Researcher: Which surface does this nanobody cover on Hsp20, a heat shock protein from Halobacteroidaceae?

Target: MANNFNLQNRQGNHSTGIANYNQPNYVSPQVDVVEDDRAVHYIYELPGVNLESLNVELSQESIFIEANIDSAVQNQMNFLHQERRKGAFFRKMSLPTNVDNNNAEANFTHGLLKVTFPKTNNF

Starting binder: QVQLQESGGGLVQAGGSLRLSCAASGSISRNGQMGWYRQAPGKQREFVAISILNIAELAGSVKGRFTISRDNAKNTVYLQMNSLEPEDTAVYYCNVGDSRQRYWGQGTQVTVSA

This is the structural model for those sequences.
């Protein structure tokens, strides 16, 4: 059996080898981006995520989301039908230039992650 | 490199309260996770609470009794533990980081006597 190599590192690209054959499936979450008078909101569909695995990373130009999908299946259960997404949600998107990403806030409810970026002051 | 120091543990009677603190030294991402895990002797480490940006999530077994908060200016996360039960006895570990790096503290003992 082939040796496992490091998985794609969430902490950036380490030059530690080829991704192992147990590489997780990545699913791009659906997202709405909406704007009101004061803010821009990114609303991600993240149903069934293991919230302790949720990563939200902000740079000056982008937002990165990653979260593991909880199977909700214990070892003693057997699938009779299986169609849920597996693995992890992963998505990187650009941020608008008119937002203050240092003061972003987030809310997670009903399987939706809403990340809110206040707009910058009037110019 | 990030170093973590937990504090606030100790011995308390059932029904009592403790507040744990975890101060991070070094540079951490402002959008990184900060959280608490615990491990009783002979058991696997288990999730207690996490803070992601301003989102707080707690394990079901501690909801309503524990709260998590953070002070980003001080790089410090807090766990307020109320209505403590003997089953809460464990070493409590602070965990901080993001998708790139995660750091664990050395742990602080919490002992709840009947």
């Amino acid at each position: 059996m082939a040796n496992n190599f490091n998985l794609q590192n969430r902490q950036g690209n380490h030059s530690t080898g080829i991704a192992n054959y147990n590489q997780p499936n990545y699913v791009s979450p659906q997202v709405d981006v909406v704007e009101d008078d004061r803010a821009v909101h990114y609303i991600y569909e993240l149903p069934g995520v293991n919230l302790e695995s949720l990563n939200v990373e902000l740079s000056q130009e982008s937002i990165f989301i990653e979260a593991n999908i909880d199977s909700a299946v214990q070892n003693q259960m057997n699938f009779l039908h299986q169609e849920r997404r597996k693995g992890a949600f992963f998505r990187k998107m650009s941020l608008p230039t008119n937002v203050d990403n240092n003061n972003a806030e987030a809310n997670f409810t009903h399987g939706l992650l809403k990340v809110t970026f206040p707009k910058t002051n009037n110019f | 490199q990030v170093q973590l120091q937990e504090s606030g543990g100790g011995l308390v009677q059932a029904g009592g309260s403790l507040r744990l603190s975890c101060a991070a030294s070094g540079s951490i991402s402002r959008n990184g996770q900060m959280g608490w895990y615990r491990q009783a002797p002979g058991k696997q480490r288990e999730f207690v609470a996490i803070s992601i940006l301003n989102i707080a999530e707690l394990a079901g077994s501690v909801k309503g009794r524990f709260t998590i908060s953070r002070d980003n200016a001080k790089n410090t996360v807090y766990l307020q533990m109320n209505s403590l039960e003997p089953e809460d006895t464990a070493v409590y570990y602070c965990n901080v980081g993001d998708s790139r790096q995660r750091y664990w503290g050395q742990g602080t003992q919490v002992t709840v006597s009947a």

Modeller: Mainly two strand segments, around target V56 and A106, and a short helix carrying E52. Numbering runs sequentially along each chain, not by an antibody scheme. All structures and outcomes here are model predictions, so experiments might show different binding effects.

Researcher: What does the first round's edit, S99K in CDR3, do?

Modeller: It ranks higher and becomes the template. Lysine loses serine's side-chain hydrogen bond to target E57 but keeps the backbone one. Binder Q33 gains a bond to target N55, and binder R100 reaches target Y26. Positive charge may suit this acidic patch, though no new salt bridge appears.

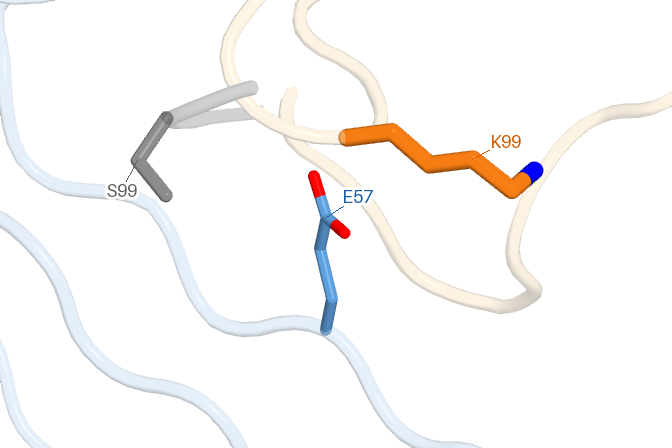
S99K beside target E57, with the old binder overlaid on the new pose: old side chain gray, new orange, target residues blue. In every panel, a dashed line is a polar contact in that particular model; the discussion ignores those that don't recur across predictions.

Researcher: And R30K in CDR1 with I55E in CDR2?

Modeller: Computed binding drops sharply, so both are discarded. Arginine hydrogen-bonded to target N101 and N102, and isoleucine lay against A106 and N107. Now the binder cannot be placed reliably, and either edit could be responsible.

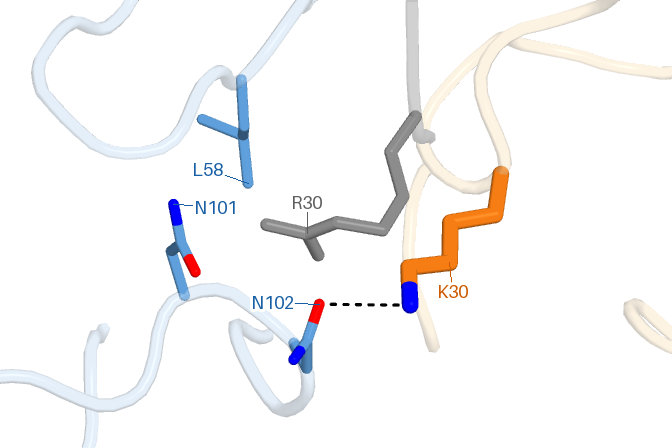
R30K with target L58, N101 and N102.

Researcher: What about N31Q in CDR1 with I52L in CDR2?

Modeller: The pair ranks higher and joins the template. Position 31 trades contact with target L58 for a hydrogen bond to the N101 backbone, plausibly through glutamine's longer reach. Leucine keeps target L54 and V56 and adds N55. The credit cannot be divided.

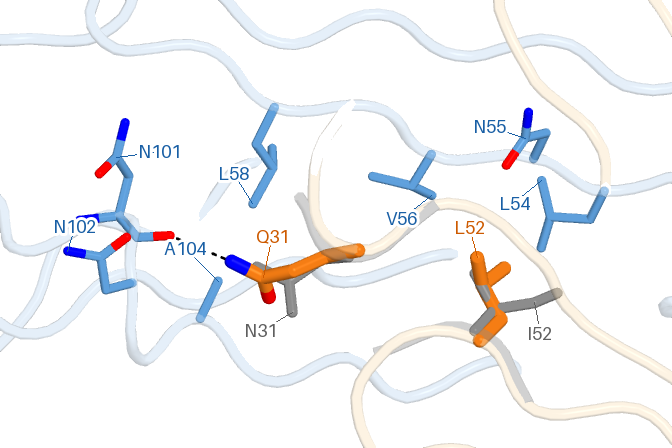
N31Q and I52L with target L54, N55, V56, L58 and N101.

Researcher: How does G97I in CDR3 fare?

Modeller: The ranking is essentially unchanged, and glycine stays. Its backbone hydrogen bond to target N55 gives way to isoleucine packing on that residue, apparently an even trade.

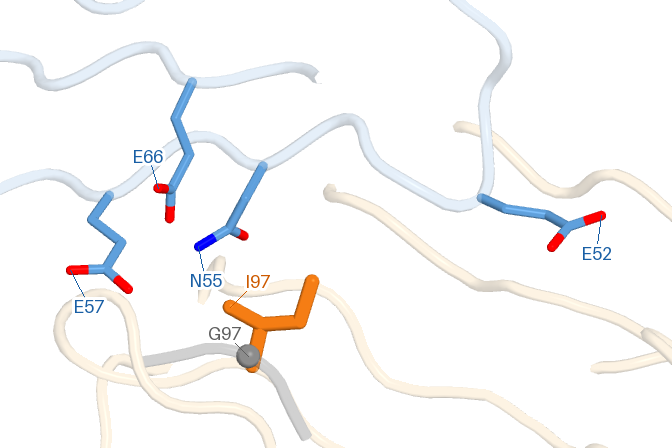
G97I near target N55.

Researcher: And I55L?

Modeller: Computed binding holds level, so the template stands. Leucine, similarly sized and nonpolar, keeps target L51 and A106 while losing N107.

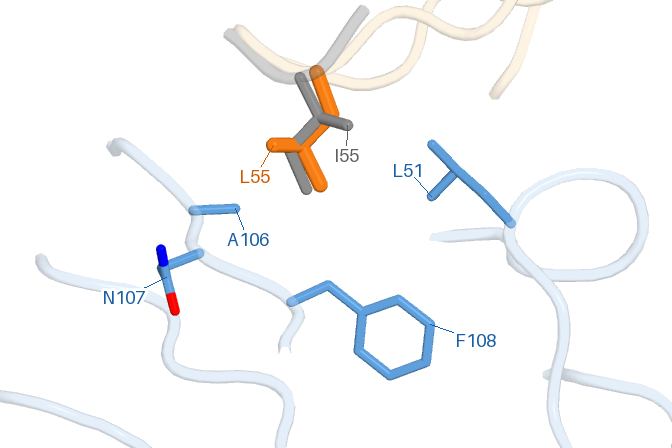
I55L with target L51, A106 and N107.

Researcher: Next, Q31M with G32L in CDR1?

Modeller: That ranks far lower, and neither is kept. Methionine loses glutamine's bond to target N101, leucine finds no stable contact where glycine grazed N55 through E57, and binder Q33 loses two hydrogen bonds. Lost polarity or added bulk could be the cause.

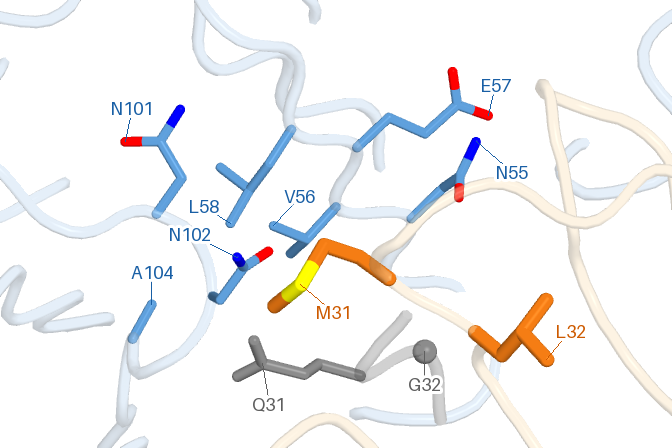
Q31M and G32L with target N55, V56, E57 and N101.

Researcher: What happens with G97I and D98Y together?

Modeller: Computed binding goes up, and both enter the template. Isoleucine again swaps a hydrogen bond for packing on target N55. Aspartate sat close to the likewise negative target E57, which tyrosine only brushes. Since G97I alone was neutral on the same template, relief of that repulsion is the likely explanation.

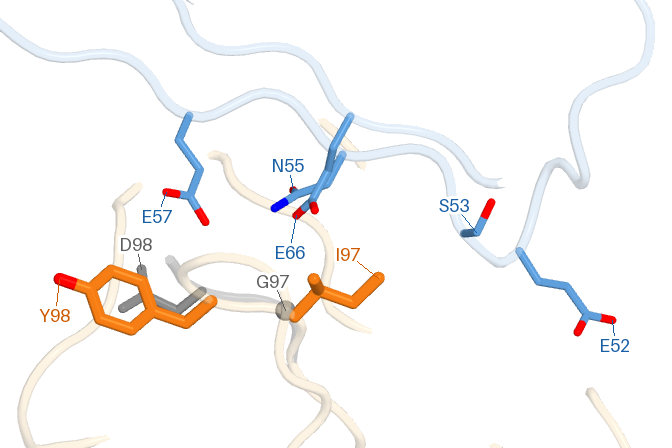
G97I and D98Y near target N55 and E57.

Researcher: And I55L on this template?

Modeller: It ranks about the same, so isoleucine remains. Either side chain rests on target A106, which seems indifferent to their branching.

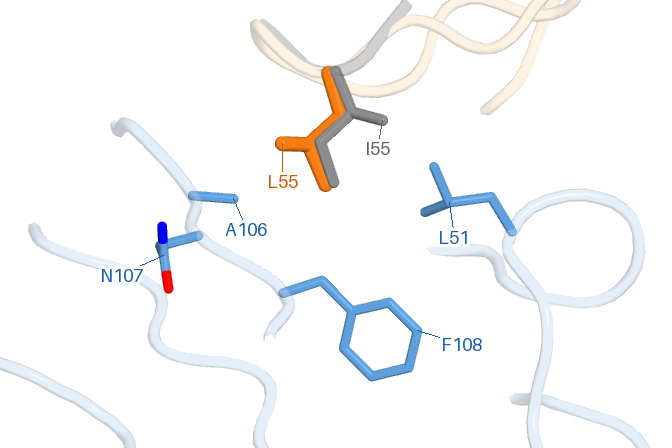
I55L near target A106, with the old binder overlaid on the new pose.

Researcher: What does I97M do?

Modeller: Computed binding hardly moves, and the edit is set aside. Flexible methionine keeps target N55 and also reaches S53, without evident benefit.

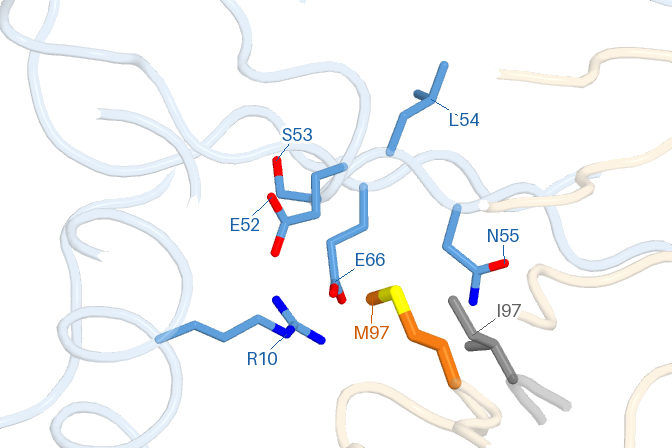
I97M with target S53 and N55.

Researcher: How about G32P?

Modeller: It ranks lower, so glycine stays. The light contact with target N55 and V56 disappears, along with neighbouring binder Q33's backbone bond to N55. Leucine here also accompanied that loss, suggesting the loop needs glycine's small size or flexibility.

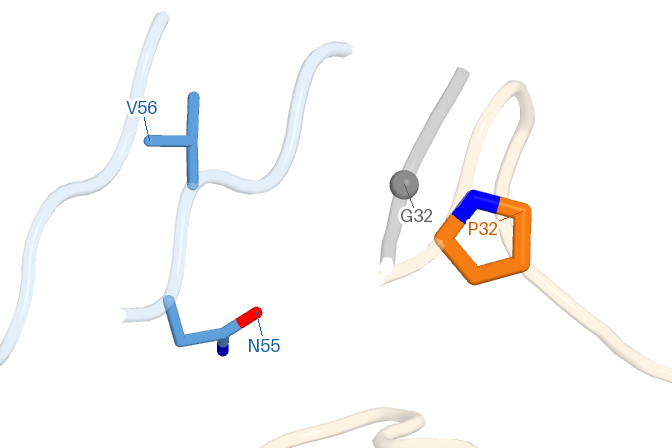
G32P with target N55 and V56.

Researcher: And L52G?

Modeller: Computed binding falls steeply, and the template keeps leucine. It covered target L54, N55 and V56, whereas glycine holds none of them. Leaving that largely hydrophobic patch uncovered probably costs more than new contacts elsewhere recover.

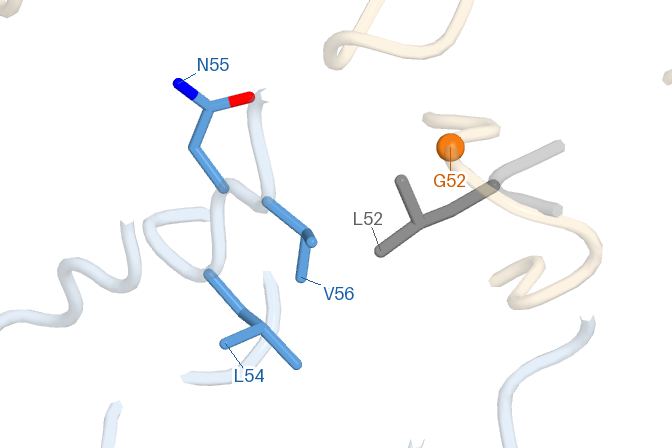
L52G with target L54, N55 and V56.

Researcher: What about S29K in CDR1 with K99Y?

Modeller: The ranking stays level, and neither carries forward. The pose shifts, with position 29 leaving target E57 to skim L58 and S59. Tyrosine retains the backbone bond to E57 and adds packing on target F64. Position 99 may therefore not require a charge, though the new lysine could be compensating.

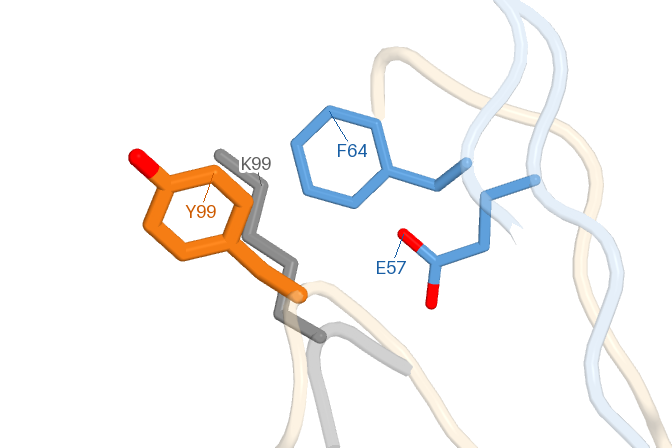
K99Y with target E57 and F64.

Researcher: And Y98F?

Modeller: Computed binding is much the same, so tyrosine stays. Both rings merely graze target E57. The hydroxyl looks dispensable, consistent with removal of aspartate's charge being what mattered.

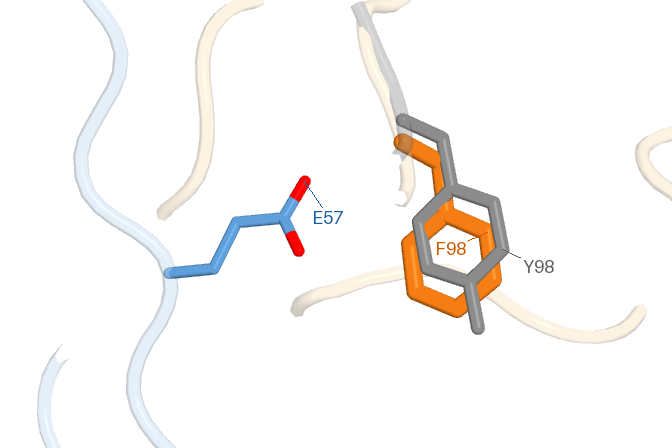
Y98F beside target E57.

Researcher: How do N54E in CDR2 and R100Q in CDR3 fare?

Modeller: Together they rank lower and are dropped. Glutamate loses asparagine's bond to the target A106 backbone and brings negative charge near E105. Arginine hydrogen-bonded to target Y26 and lay against Y26, F64, E66 and F90, while the shorter, neutral glutamine keeps only F90. Either edit could plausibly hurt.

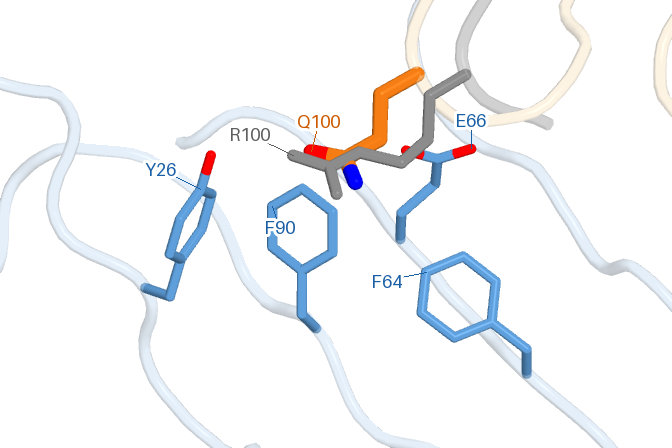
R100Q with target Y26, F64, E66 and F90.

Researcher: What does Q33Y in CDR1 do?

Modeller: Computed binding goes down, so glutamine remains. It bonded to the backbones of target E52 and L54 and, through its own backbone, to N55. Tyrosine keeps only the E52 bond, packs against E52 and L54, and the pose shifts. A ring seems a poor substitute for an amide that both donates and accepts hydrogen bonds.

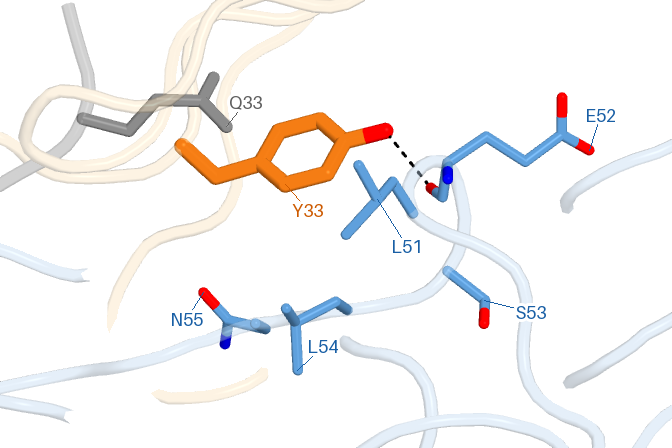
Q33Y with target E52, L54 and N55.

Researcher: And N54G?

Modeller: It ranks higher and becomes the template. Asparagine's packing on target E105 and bond to A106 vanish, leaving only a faint touch on A106. Elsewhere, binder Q31 gains target N102 and binder Y37 packs against target E52. The local contacts do not explain the improvement, but glycine may let the loop settle differently.

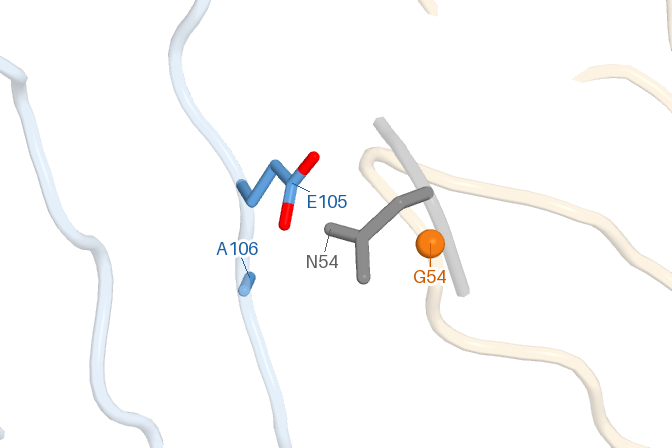
N54G with target E105 and A106.

Researcher: What about L53I with I55Y in CDR2?

Modeller: That ranks much lower, and the template is retained. Position 53 loses target A104 but keeps V56, E105 and its backbone pairing with A106. Tyrosine adds target F108 to A106 and N107. These modest changes hardly account for the drop; branching near the backbone or the larger ring might strain the fit.

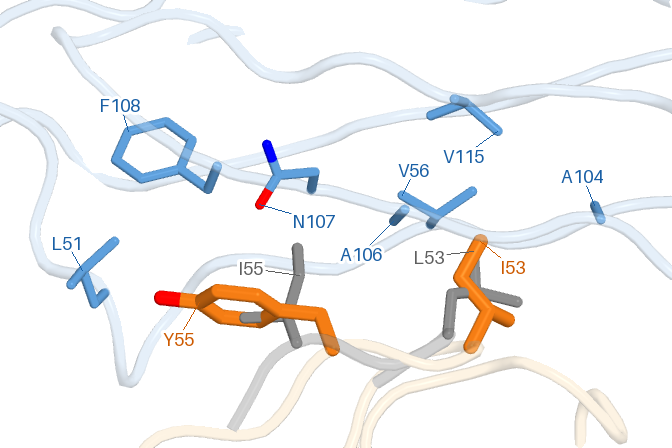
L53I and I55Y with target V56, A104, A106, N107 and F108.

Researcher: Which design is best overall?

Modeller: The template carrying N31Q, I52L, N54G, G97I, D98Y and S99K. It ranks far higher than the start, with a confidently predicted interface.

Final binder: QVQLQESGGGLVQAGGSLRLSCAASGSISRQGQMGWYRQAPGKQREFVAISLLGIAELAGSVKGRFTISRDNAKNTVYLQMNSLEPEDTAVYYCNVIYKRQRYWGQGTQVTVSA

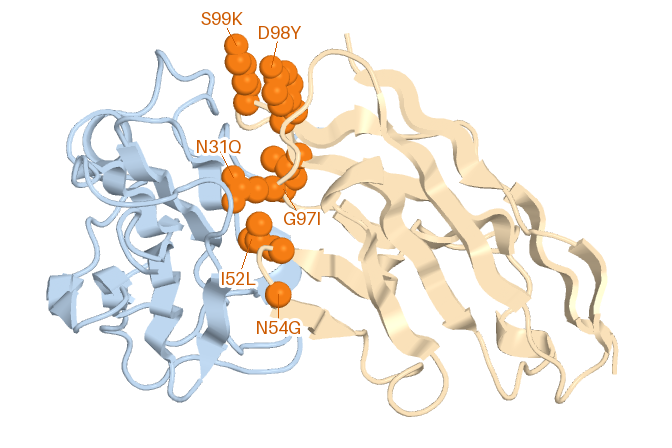
The final complex, target pale blue and binder pale orange, with side chains that differ from the start as orange spheres.

Researcher: So what does this target want from a binder?

Modeller: The predictions favor an aliphatic centre, with binder L52 over target L54 and V56, binder L53 along target A104 through A106, and isoleucine or leucine at 55. Around it they favor glutamines at 31 and 33 bonding to the target backbone, and glycines at 32 and 54. In CDR3 they favor lysine over serine at 99, an uncharged ring at 98, and probably arginine at 100, spanning the target's aromatic residues and E66. Position 97 is tolerant.

They disfavor stripping the side chain from 52, proline at 32, tyrosine at 33 and negative charge near target E57. Acidic residues at 54 or 55, bulk at 32, and isoleucine at 53 with tyrosine at 55 also look risky, though that evidence comes only from paired edits.